# Mutating a nanobody against the cell division protein ZapA

The target is ZapA from Rhodobacterales: MPELSITIGGKSFEVACQPGEEEFLHSAAAMLDAEAMPVVEQMGRMTDSRMLLMAGLMLADRMAGADEELRRLRAQLAELEARPAPEPERIEVPVIPAGVKEALAELAARAEAMAERVEERARA

The starting binder is a nanobody (VHH): EVQLVESGGGLVQAGGSLRLSCVASGINSELFMMAWYRQPPGNERDWVATISIYRKRYADSVKGRFTVSRDNAKNTLYLQMNSLEPEDTATYYCWDLLYEIWGQGTLVTVSS

The predicted pose of the binder on its target:
């Protein structure tokens, strides 16, 4: 049976591996290694069992924290989806006031009267 | 060497507040998993709260009243204690899981 060498916390371990399972095992080892390395860097020498225990506890803590955050985000999403849509903005359509028509007619009459006066002076 | 030193204990009236501090010395990087415990007079040491990188956990008896936090720049763990009750009277200890060490404790007395 082939064995795959994996690295966790700067230490090598051999694990029995069926063909096709290599990527799964390397991925799992990489997750543990990512948790172990800060501990090893801070503590220096430690037993393999202590290193693996700490890596496992830290990974478990990360998973539990991710679960809590997922639940929080789902609650936020549910709240947002329950919000009423904003009311449409009201648009007022301009209306010509009655007095405007009368003012335009008056202005037109003044312009006609002025034009007539100008024509009278030119004949004169 | 790594040491934990608690402070902030004292006498307070019921309903009052205190903030405990635990300074970790001799540590070169972040605190990973730390906890507060307390030992009431004549009793065993009881778990109060735990803080890790991603989570905070509390004993049922202190939920909603106590808050654990930390300041990584100062390597300091805090316990904010509000709405204190006489049964909160105890010596409070700081614990570090990675180094497996206890502090010396700080006494909190809550009077009626």
């Amino acid at each position: 049976m082939p064995e795959l060498s994996i690295t966790i916390g700067g230490k090598s371990f051999e694990v029995a591996c069926q063909p096709g399972e290599e990527e799964f095992l390397h991925s799992a080892a990489a997750m543990l290694d990512a948790e172990a390395m800060p501990v090893v860097e801070q503590m220096g020498r430690m037993t393999d069992s202590r290193m693996l225990l700490m890596a496992g506890l830290m990974l478990a803590d990360r998973m539990a924290g991710a679960d809590e955050e997922l639940r929080r985000l789902r609650a936020q999403l549910a709240e947002l989806e329950a919000r009423p849509a904003p009311e449409p903005e009201r648009i007022e359509v301009p209306v010509i006031p009655a007095g405007v028509k009368e003012a335009l007619a008056e202005l037109a009459a003044r312009a006609e009267a002025m034009a007539e006066r100008v024509e009278e002076r030119a004949r004169a | 060497e790594v040491q934990l030193v608690e402070s902030g204990g004292g006498l307070v009236q019921a309903g009052g507040s205190l903030r405990l501090s635990c300074v970790a010395s001799g540590i070169n990087s972040e605190l990973f998993m730390m906890a507060w415990y307390r030992q009431p007079p004549g009793n065993e040491r009881d778990w109060v709260a735990t803080i890790s990188i991603y989570r905070k956990r509390y004993a049922d008896s202190v939920k909603g009243r106590f808050t654990v936090s930390r300041d990584n720049a100062k390597n300091t763990l805090y316990l904010q204690m509000n709405s204190l009750e006489p049964e909160d009277t105890a010596t409070y200890y700081c614990w570090d899981l990675l180094y497996e060490i206890w502090g010396q404790g700080t006494l909190v007395t809550v009077s009626s």

Residues are numbered sequentially along each chain, without an antibody numbering scheme. All structures and binding changes described here are computational predictions rather than experimental observations.

## The site

The site on ZapA is helical. It combines nonpolar residues, including Val39, Met43, Met54, Leu57 and Met58, with polar Gln42 and charged Arg50, Asp61, Arg62 and Glu68.

In the starting binder's CDR1, Ser29 hydrogen-bonds to target Gln42, and Phe32 rests against target Pro38, Val39, Gln42 and Met58. In CDR2, Ser52, Tyr54 and Arg55 converge on target Asp61. CDR3, from Leu97 to Glu100, reaches target Gln42, Met43, Arg50 and Met54. Each variant is built on the running best, initially this design.

## Ser29→Gly and Leu98→Met

The Ser29→Gly, Leu98→Met variant gains predicted affinity. Gly29 gives up the serine's hydrogen bond and only grazes target Gln42, while binder Tyr99 settles against that glutamine. Met98 lies against target Met43 and Met54 as the leucine did, but loses a backbone hydrogen bond to target Arg50.

A flexible methionine may fit this nonpolar patch better, although neither mutation can be credited alone. Both are carried forward.

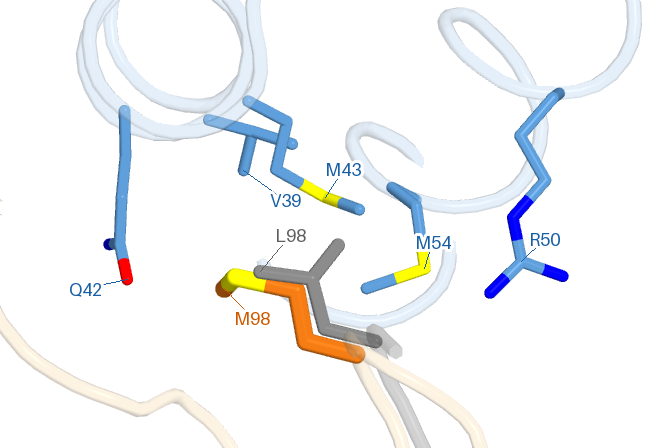
Leu98→Met, with the old side chain in gray, the new one in orange, and target Val39, Gln42, Met43, Arg50 and Met54 in blue. Dashes in these pictures mark polar contacts in a single prediction; the description keeps to bonds found in a majority of the models.

## Phe32→Val and Tyr54→Gln

Against the running best, the Phe32→Val, Tyr54→Gln variant loses on computed affinity. In the running best, binder Phe32 spans target Leu57, Met58 and Asp61; the smaller valine reaches only Met58. Binder Gln54 stays against target Asp61 and Arg62 but lacks the tyrosine's hydrogen bond to the arginine. Removing either ring could loosen the fit, and the pair is discarded.

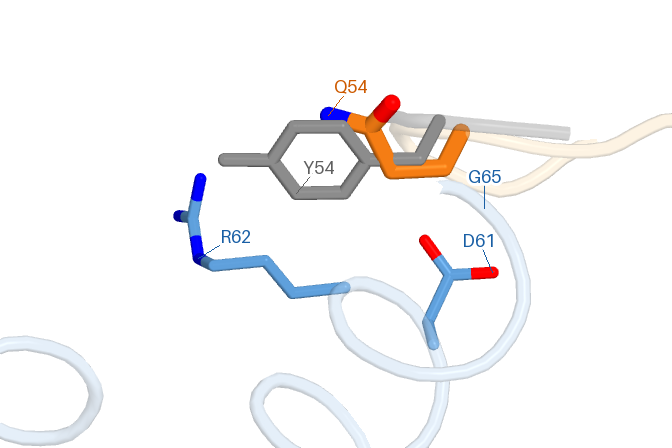
Tyr54→Gln beside target Asp61, Arg62 and Gly65.

## Ile53→Asn

With Ile53→Asn in place, the binder is predicted to outperform the running best. Both residues hydrogen-bond to target Asp61 through the backbone, and elsewhere binder Tyr99 loses its close fit against target Gln42. These contacts do not explain the gain, but the mutation is made alone and so earns the credit. Asn53 is kept.

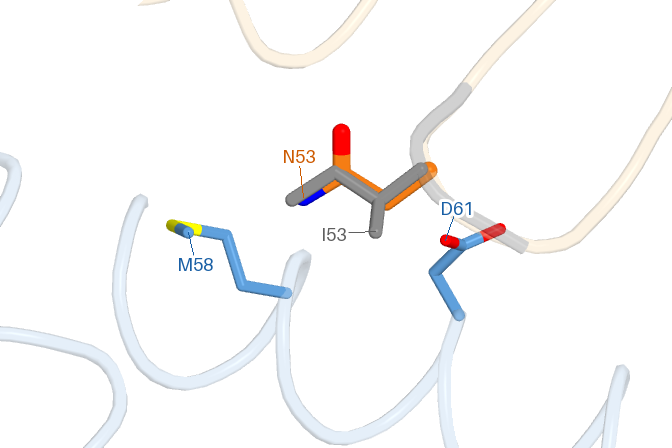
Ile53→Asn beside target Met58 and Asp61.

## Phe32→Arg and Arg55→Lys

The binder with Phe32→Arg and Arg55→Lys is a far weaker predicted hit than the running best. Arg32 forms salt bridges with target Glu35 and Asp61 and hydrogen-bonds to the backbone of target Met58, but it leaves target Leu57 and brings positive charge near target Arg62. Lys55 makes no lasting contact, whereas the arginine formed a salt bridge with target Asp61 and lay along target Ala64 and Glu68.

The whole binder shifts, and its Tyr54 loses the hydrogen bond to target Arg62. The new contacts apparently cannot repay the disruption. Neither mutation is kept.

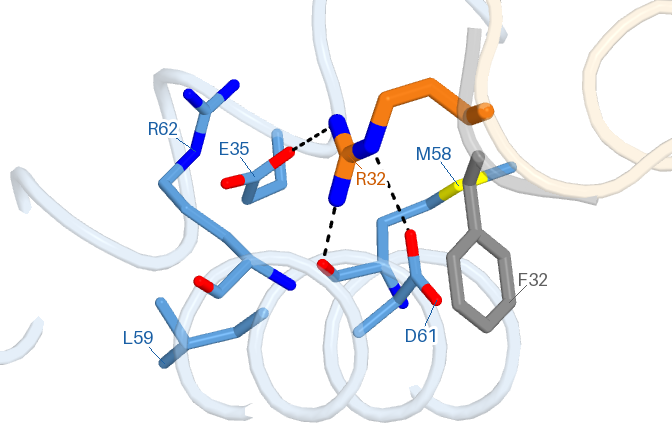
Phe32→Arg, with the old binder laid onto the new pose, among target Glu35, Met58, Leu59, Asp61 and Arg62.

## Asn28→Gly and Tyr54→Phe

Under Asn28→Gly and Tyr54→Phe, modelled affinity for the target holds about steady. Binder position 28 only brushes target Gln42 in either form. Phe54 loses the hydrogen bond to target Arg62, yet its ring remains against target Asp61 and Arg62, suggesting that the tyrosine's hydroxyl is dispensable. The running best is unchanged.

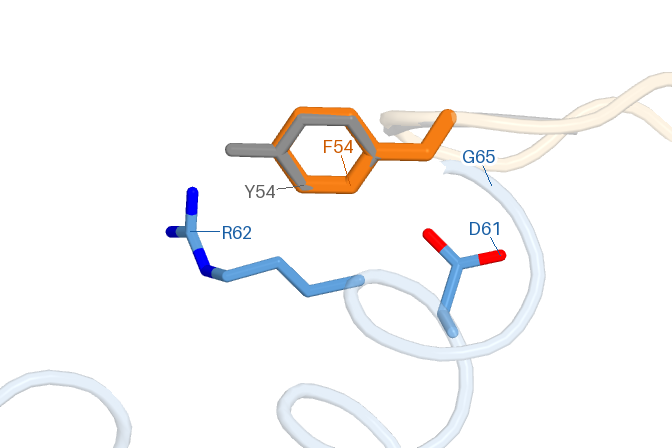
Tyr54→Phe beside target Asp61, Arg62 and Gly65.

## Asn28→Thr and Ser52→Thr

The Asn28→Thr, Ser52→Thr variant roughly keeps its predicted affinity. Thr28 stays at the fringe of target Gln42. Thr52 preserves the serine's hydrogen bond to target Asp61 and presses closer against it. However, binder Asn53 loses its backbone bond to that aspartate, and CDR3 fits less closely against target Met54 and Arg50. Gains and losses may cancel, and neither mutation is adopted.

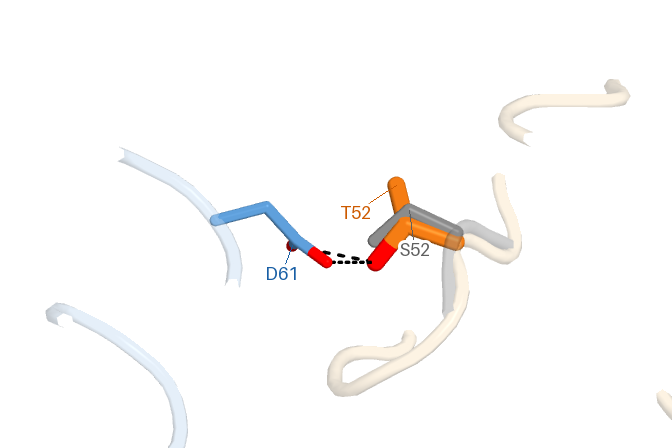
Ser52→Thr beside target Asp61.

## Ser52→His

Against the running best, the Ser52→His variant loses on predicted affinity. Histidine touches target Asp61 but does not reproduce the serine's hydrogen bond. A small hydroxyl group seems well placed to donate to this carboxylate, whereas a bulky ring probably cannot adopt the necessary geometry. Ser52 stays.

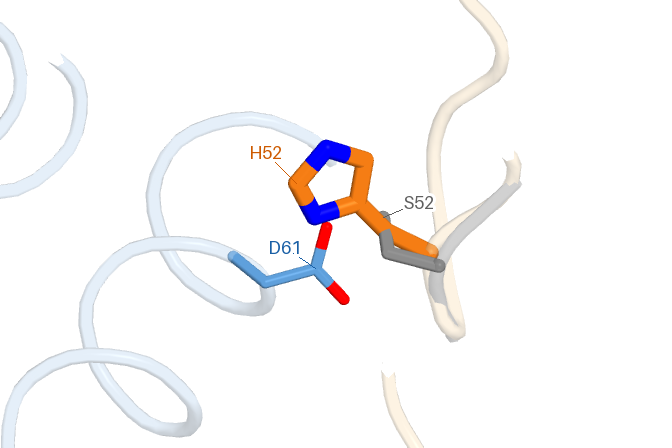
Ser52→His beside target Asp61, with the old binder laid onto the new pose.

## Glu30→Met and Tyr54→Glu

With Glu30→Met and Tyr54→Glu in place, the binder is expected to underperform the running best. Met30 trades a backbone hydrogen bond to target Gln42 for contact with target Met58. Glu54 loses contact with target Arg62 despite their opposite charges, and binder Asn53 loses its bond to target Asp61.

The new carboxylate still sits against target Asp61, so repulsion is plausible, though Met30 may share the blame. Both mutations are dropped.

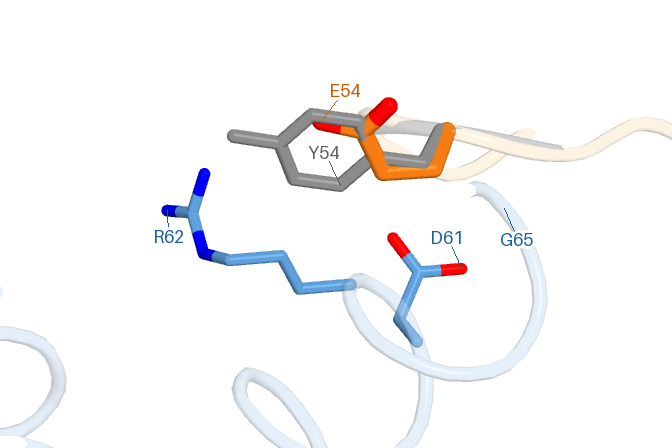
Tyr54→Glu beside target Asp61, Arg62 and Gly65.

## Ile27→Met and Leu97→Val

The binder with Ile27→Met and Leu97→Val is computed to be a weaker hit than the running best. Met27 loses a glancing contact with target Gln42, while Val97 retains the backbone hydrogen bond to target Arg50. Elsewhere, binder Phe32 moves from target Leu57 and Asp61 toward Pro38 and Gln42. The cost may therefore be indirect, arising from how the loops sit together. The pair is set aside.

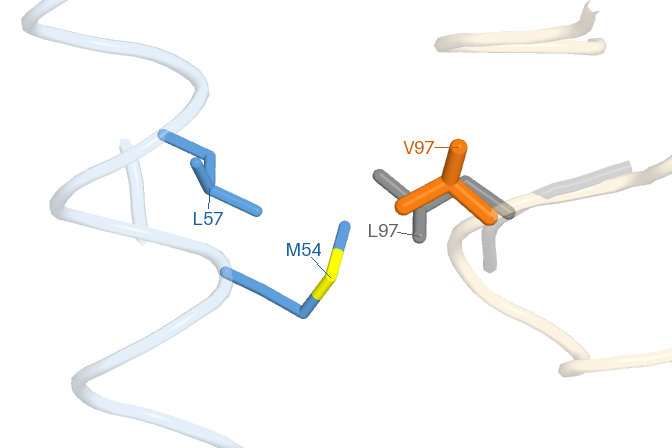
Leu97→Val beside target Met54 and Leu57.

## Glu30→Met and Phe32→His

Under Glu30→Met and Phe32→His, predicted affinity goes down. This time Met30 keeps the backbone bond to target Gln42. His32 hydrogen-bonds to the same glutamine and still touches target Met58, but gives up target Leu57 and Asp61. Binder Asn53 again loses its backbone bond.

A polar ring may suit this largely nonpolar patch poorly, although the effect of Met30 cannot be separated out. Neither is retained.

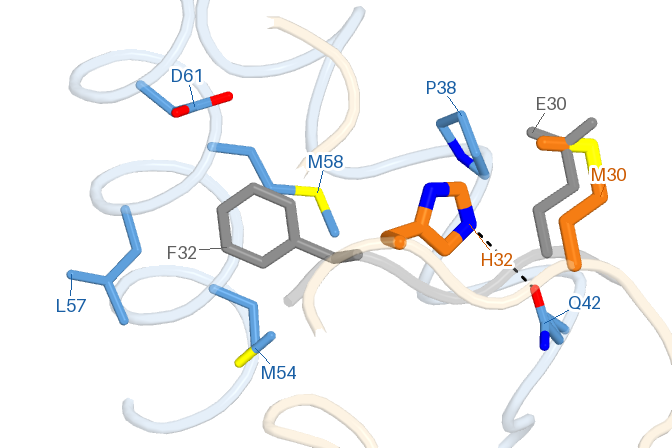
Phe32→His and Glu30→Met among target Pro38, Gln42, Met54, Leu57, Met58 and Asp61.

## Asn28→Thr

The Asn28→Thr variant keeps about the same computed affinity. Where asparagine merely skims target Gln42, threonine hydrogen-bonds to its backbone. A bond at the edge of an interface often adds little because it replaces one to water, which may be the case here. Asn28 remains.

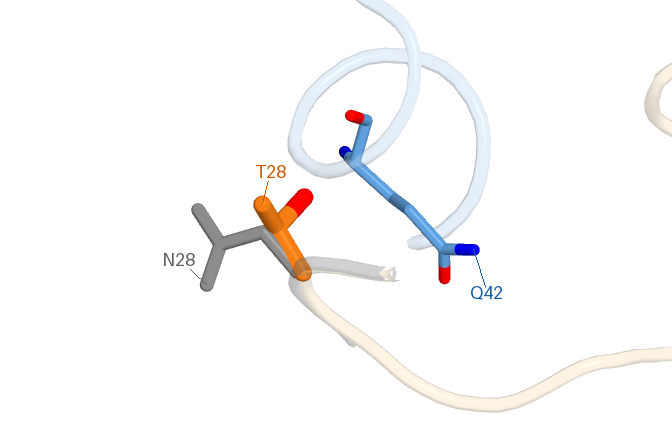
Asn28→Thr beside target Gln42.

## Tyr99→Phe

Against the running best, the Tyr99→Phe variant roughly ties on modelled affinity. Phenylalanine loses the hydrogen bond to target Gln42 but lies against both that residue and target Met43. The ring appears to matter more than its hydroxyl. Tyr99 stays in the running best.

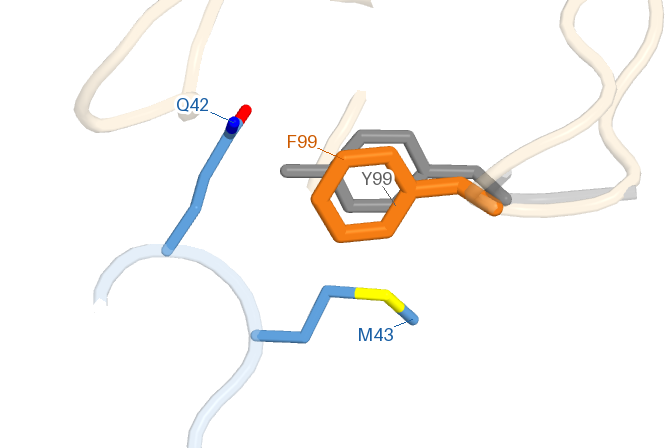
Tyr99→Phe beside target Gln42 and Met43.

## Ser52→Ala and Tyr99→Ile

With Ser52→Ala and Tyr99→Ile in place, the binder is predicted to underperform the running best by a wide margin. Ala52 touches target Asp61 but has no hydroxyl to bond with it. Ile99 loses the hydrogen bond to target Gln42 and scarcely reaches target Met43.

The result fits a need for a hydroxyl at binder position 52 and a ring at 99, without showing which loss costs more. Both mutations are rejected.

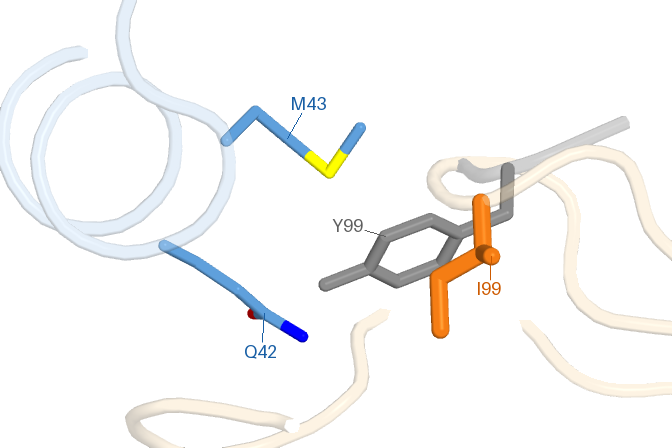
Tyr99→Ile beside target Gln42 and Met43.

## Tyr54→His

The binder with Tyr54→His is predicted to be a hit comparable to the running best. Histidine lacks the hydrogen bond to target Arg62, but keeps the backbone bond to target Asp61 and rests against both residues. As with phenylalanine, a flat ring seems sufficient here. The running best does not change.

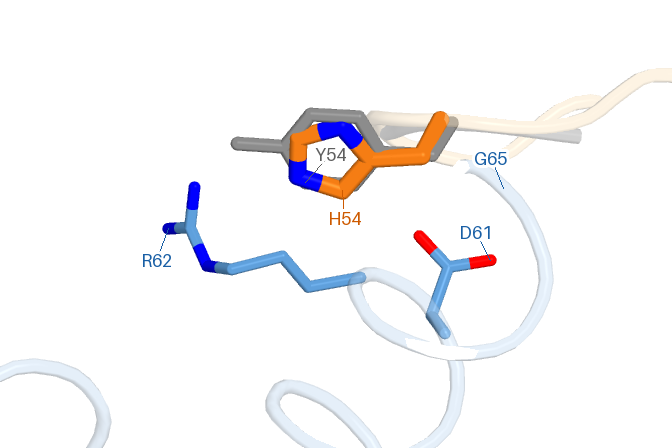
Tyr54→His beside target Asp61, Arg62 and Gly65.

## Glu30→Asp and Tyr54→Phe

Under Glu30→Asp and Tyr54→Phe, computed affinity goes up. Asp30 keeps the backbone bond to target Gln42, and Phe54 keeps the tyrosine's contacts except the hydrogen bond to target Arg62. Binder Tyr99 closes against target Gln42, while binder Met98 and Glu100 fit less snugly against target Met54 and Arg50, respectively.

The contacts offer no clear reason for the gain. Phe54 made little difference when paired with Gly28, which hints at Asp30 or the combination but isolates neither. Both mutations are carried forward.

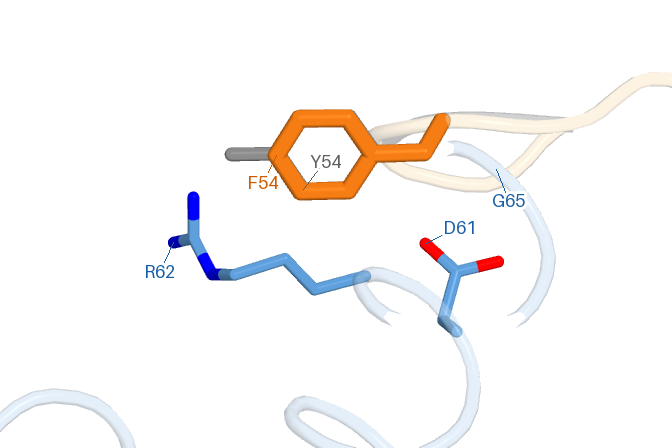
Tyr54→Phe with target Asp61, Arg62 and Gly65 alongside.

## Phe32→Tyr and Tyr99→Phe

The Phe32→Tyr, Tyr99→Phe variant loses predicted affinity. Tyr32 retains contact with target Leu57, Met58 and Asp61 and adds a hydrogen bond to the Leu57 backbone. Phe99 stays against target Gln42 and Met43 but loses its hydrogen bond to the glutamine.

Because Tyr99→Phe alone was about neutral in an earlier running best, suspicion falls on Tyr32. Stripping water from its hydroxyl may cost more than the new bond returns. Neither mutation is kept.

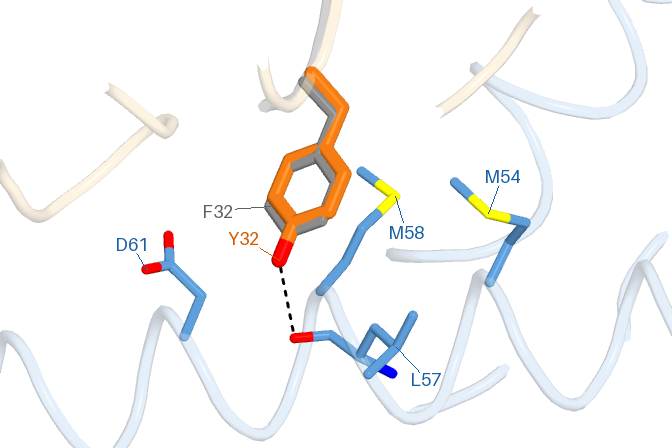
Phe32→Tyr among target Met54, Leu57, Met58 and Asp61.

## Arg57→Asn

Against the running best, the Arg57→Asn variant about ties on predicted affinity. Neither residue at binder position 57 makes a persistent contact with ZapA, which probably explains the tolerance. Binder Met98 and Glu100 regain their close fit against target Met54 and Arg50 without evident benefit. Arg57 stays.

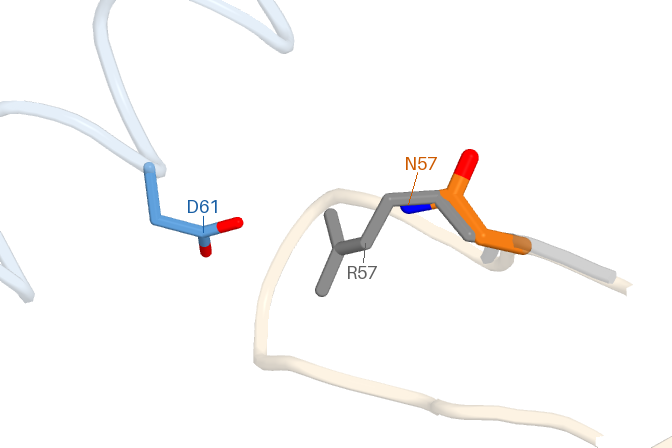
Arg57→Asn shown with target Asp61.

## The final design

The best design overall carries Ser29→Gly, Glu30→Asp, Ile53→Asn, Tyr54→Phe and Leu98→Met. It is predicted to bind far better than the starting nanobody, and its interface is modelled with confidence.

Its sequence is: EVQLVESGGGLVQAGGSLRLSCVASGINGDLFMMAWYRQPPGNERDWVATISNFRKRYADSVKGRFTVSRDNAKNTLYLQMNSLEPEDTATYYCWDLMYEIWGQGTLVTVSS

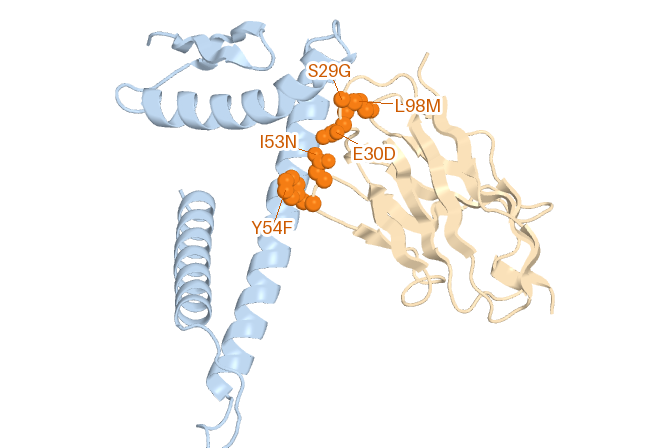
The final complex, with the target in pale blue, the binder in pale orange, and side chains that differ from the start as orange spheres.

## What ZapA wants from a binder

The predictions favor a CDR2 gathered around target Asp61. The binder supplies a small hydroxyl side chain at 52, backbone hydrogen bonds from 53 and 54, and a salt bridge from Arg55. Asparagine is preferred to isoleucine at 53, and phenylalanine, tyrosine or histidine can provide the ring at 54 that lies against target Asp61 and Arg62.

On the nonpolar surface, they favor binder Phe32 against target Leu57 and Met58, and an aromatic ring at 99 alongside Met98 against target Met43. Binder Glu100 and the Leu97 backbone hold target Arg50, while the binder's Asp30 backbone engages target Gln42. Gly29, Asp30, Phe54 and Met98 are supported as improvements only in their pairs, and binder positions 28 and 57 tolerate the changes tried.

The predictions argue against losing the hydroxyl at binder position 52. On the evidence of paired mutations, they also disfavor a smaller, more polar or charged residue at 32, removal of the ring at 54 or 99, methionine at 30, lysine at 55, and Met27 together with Val97. An added hydrogen bond or salt bridge is not enough in itself to raise predicted affinity at this site.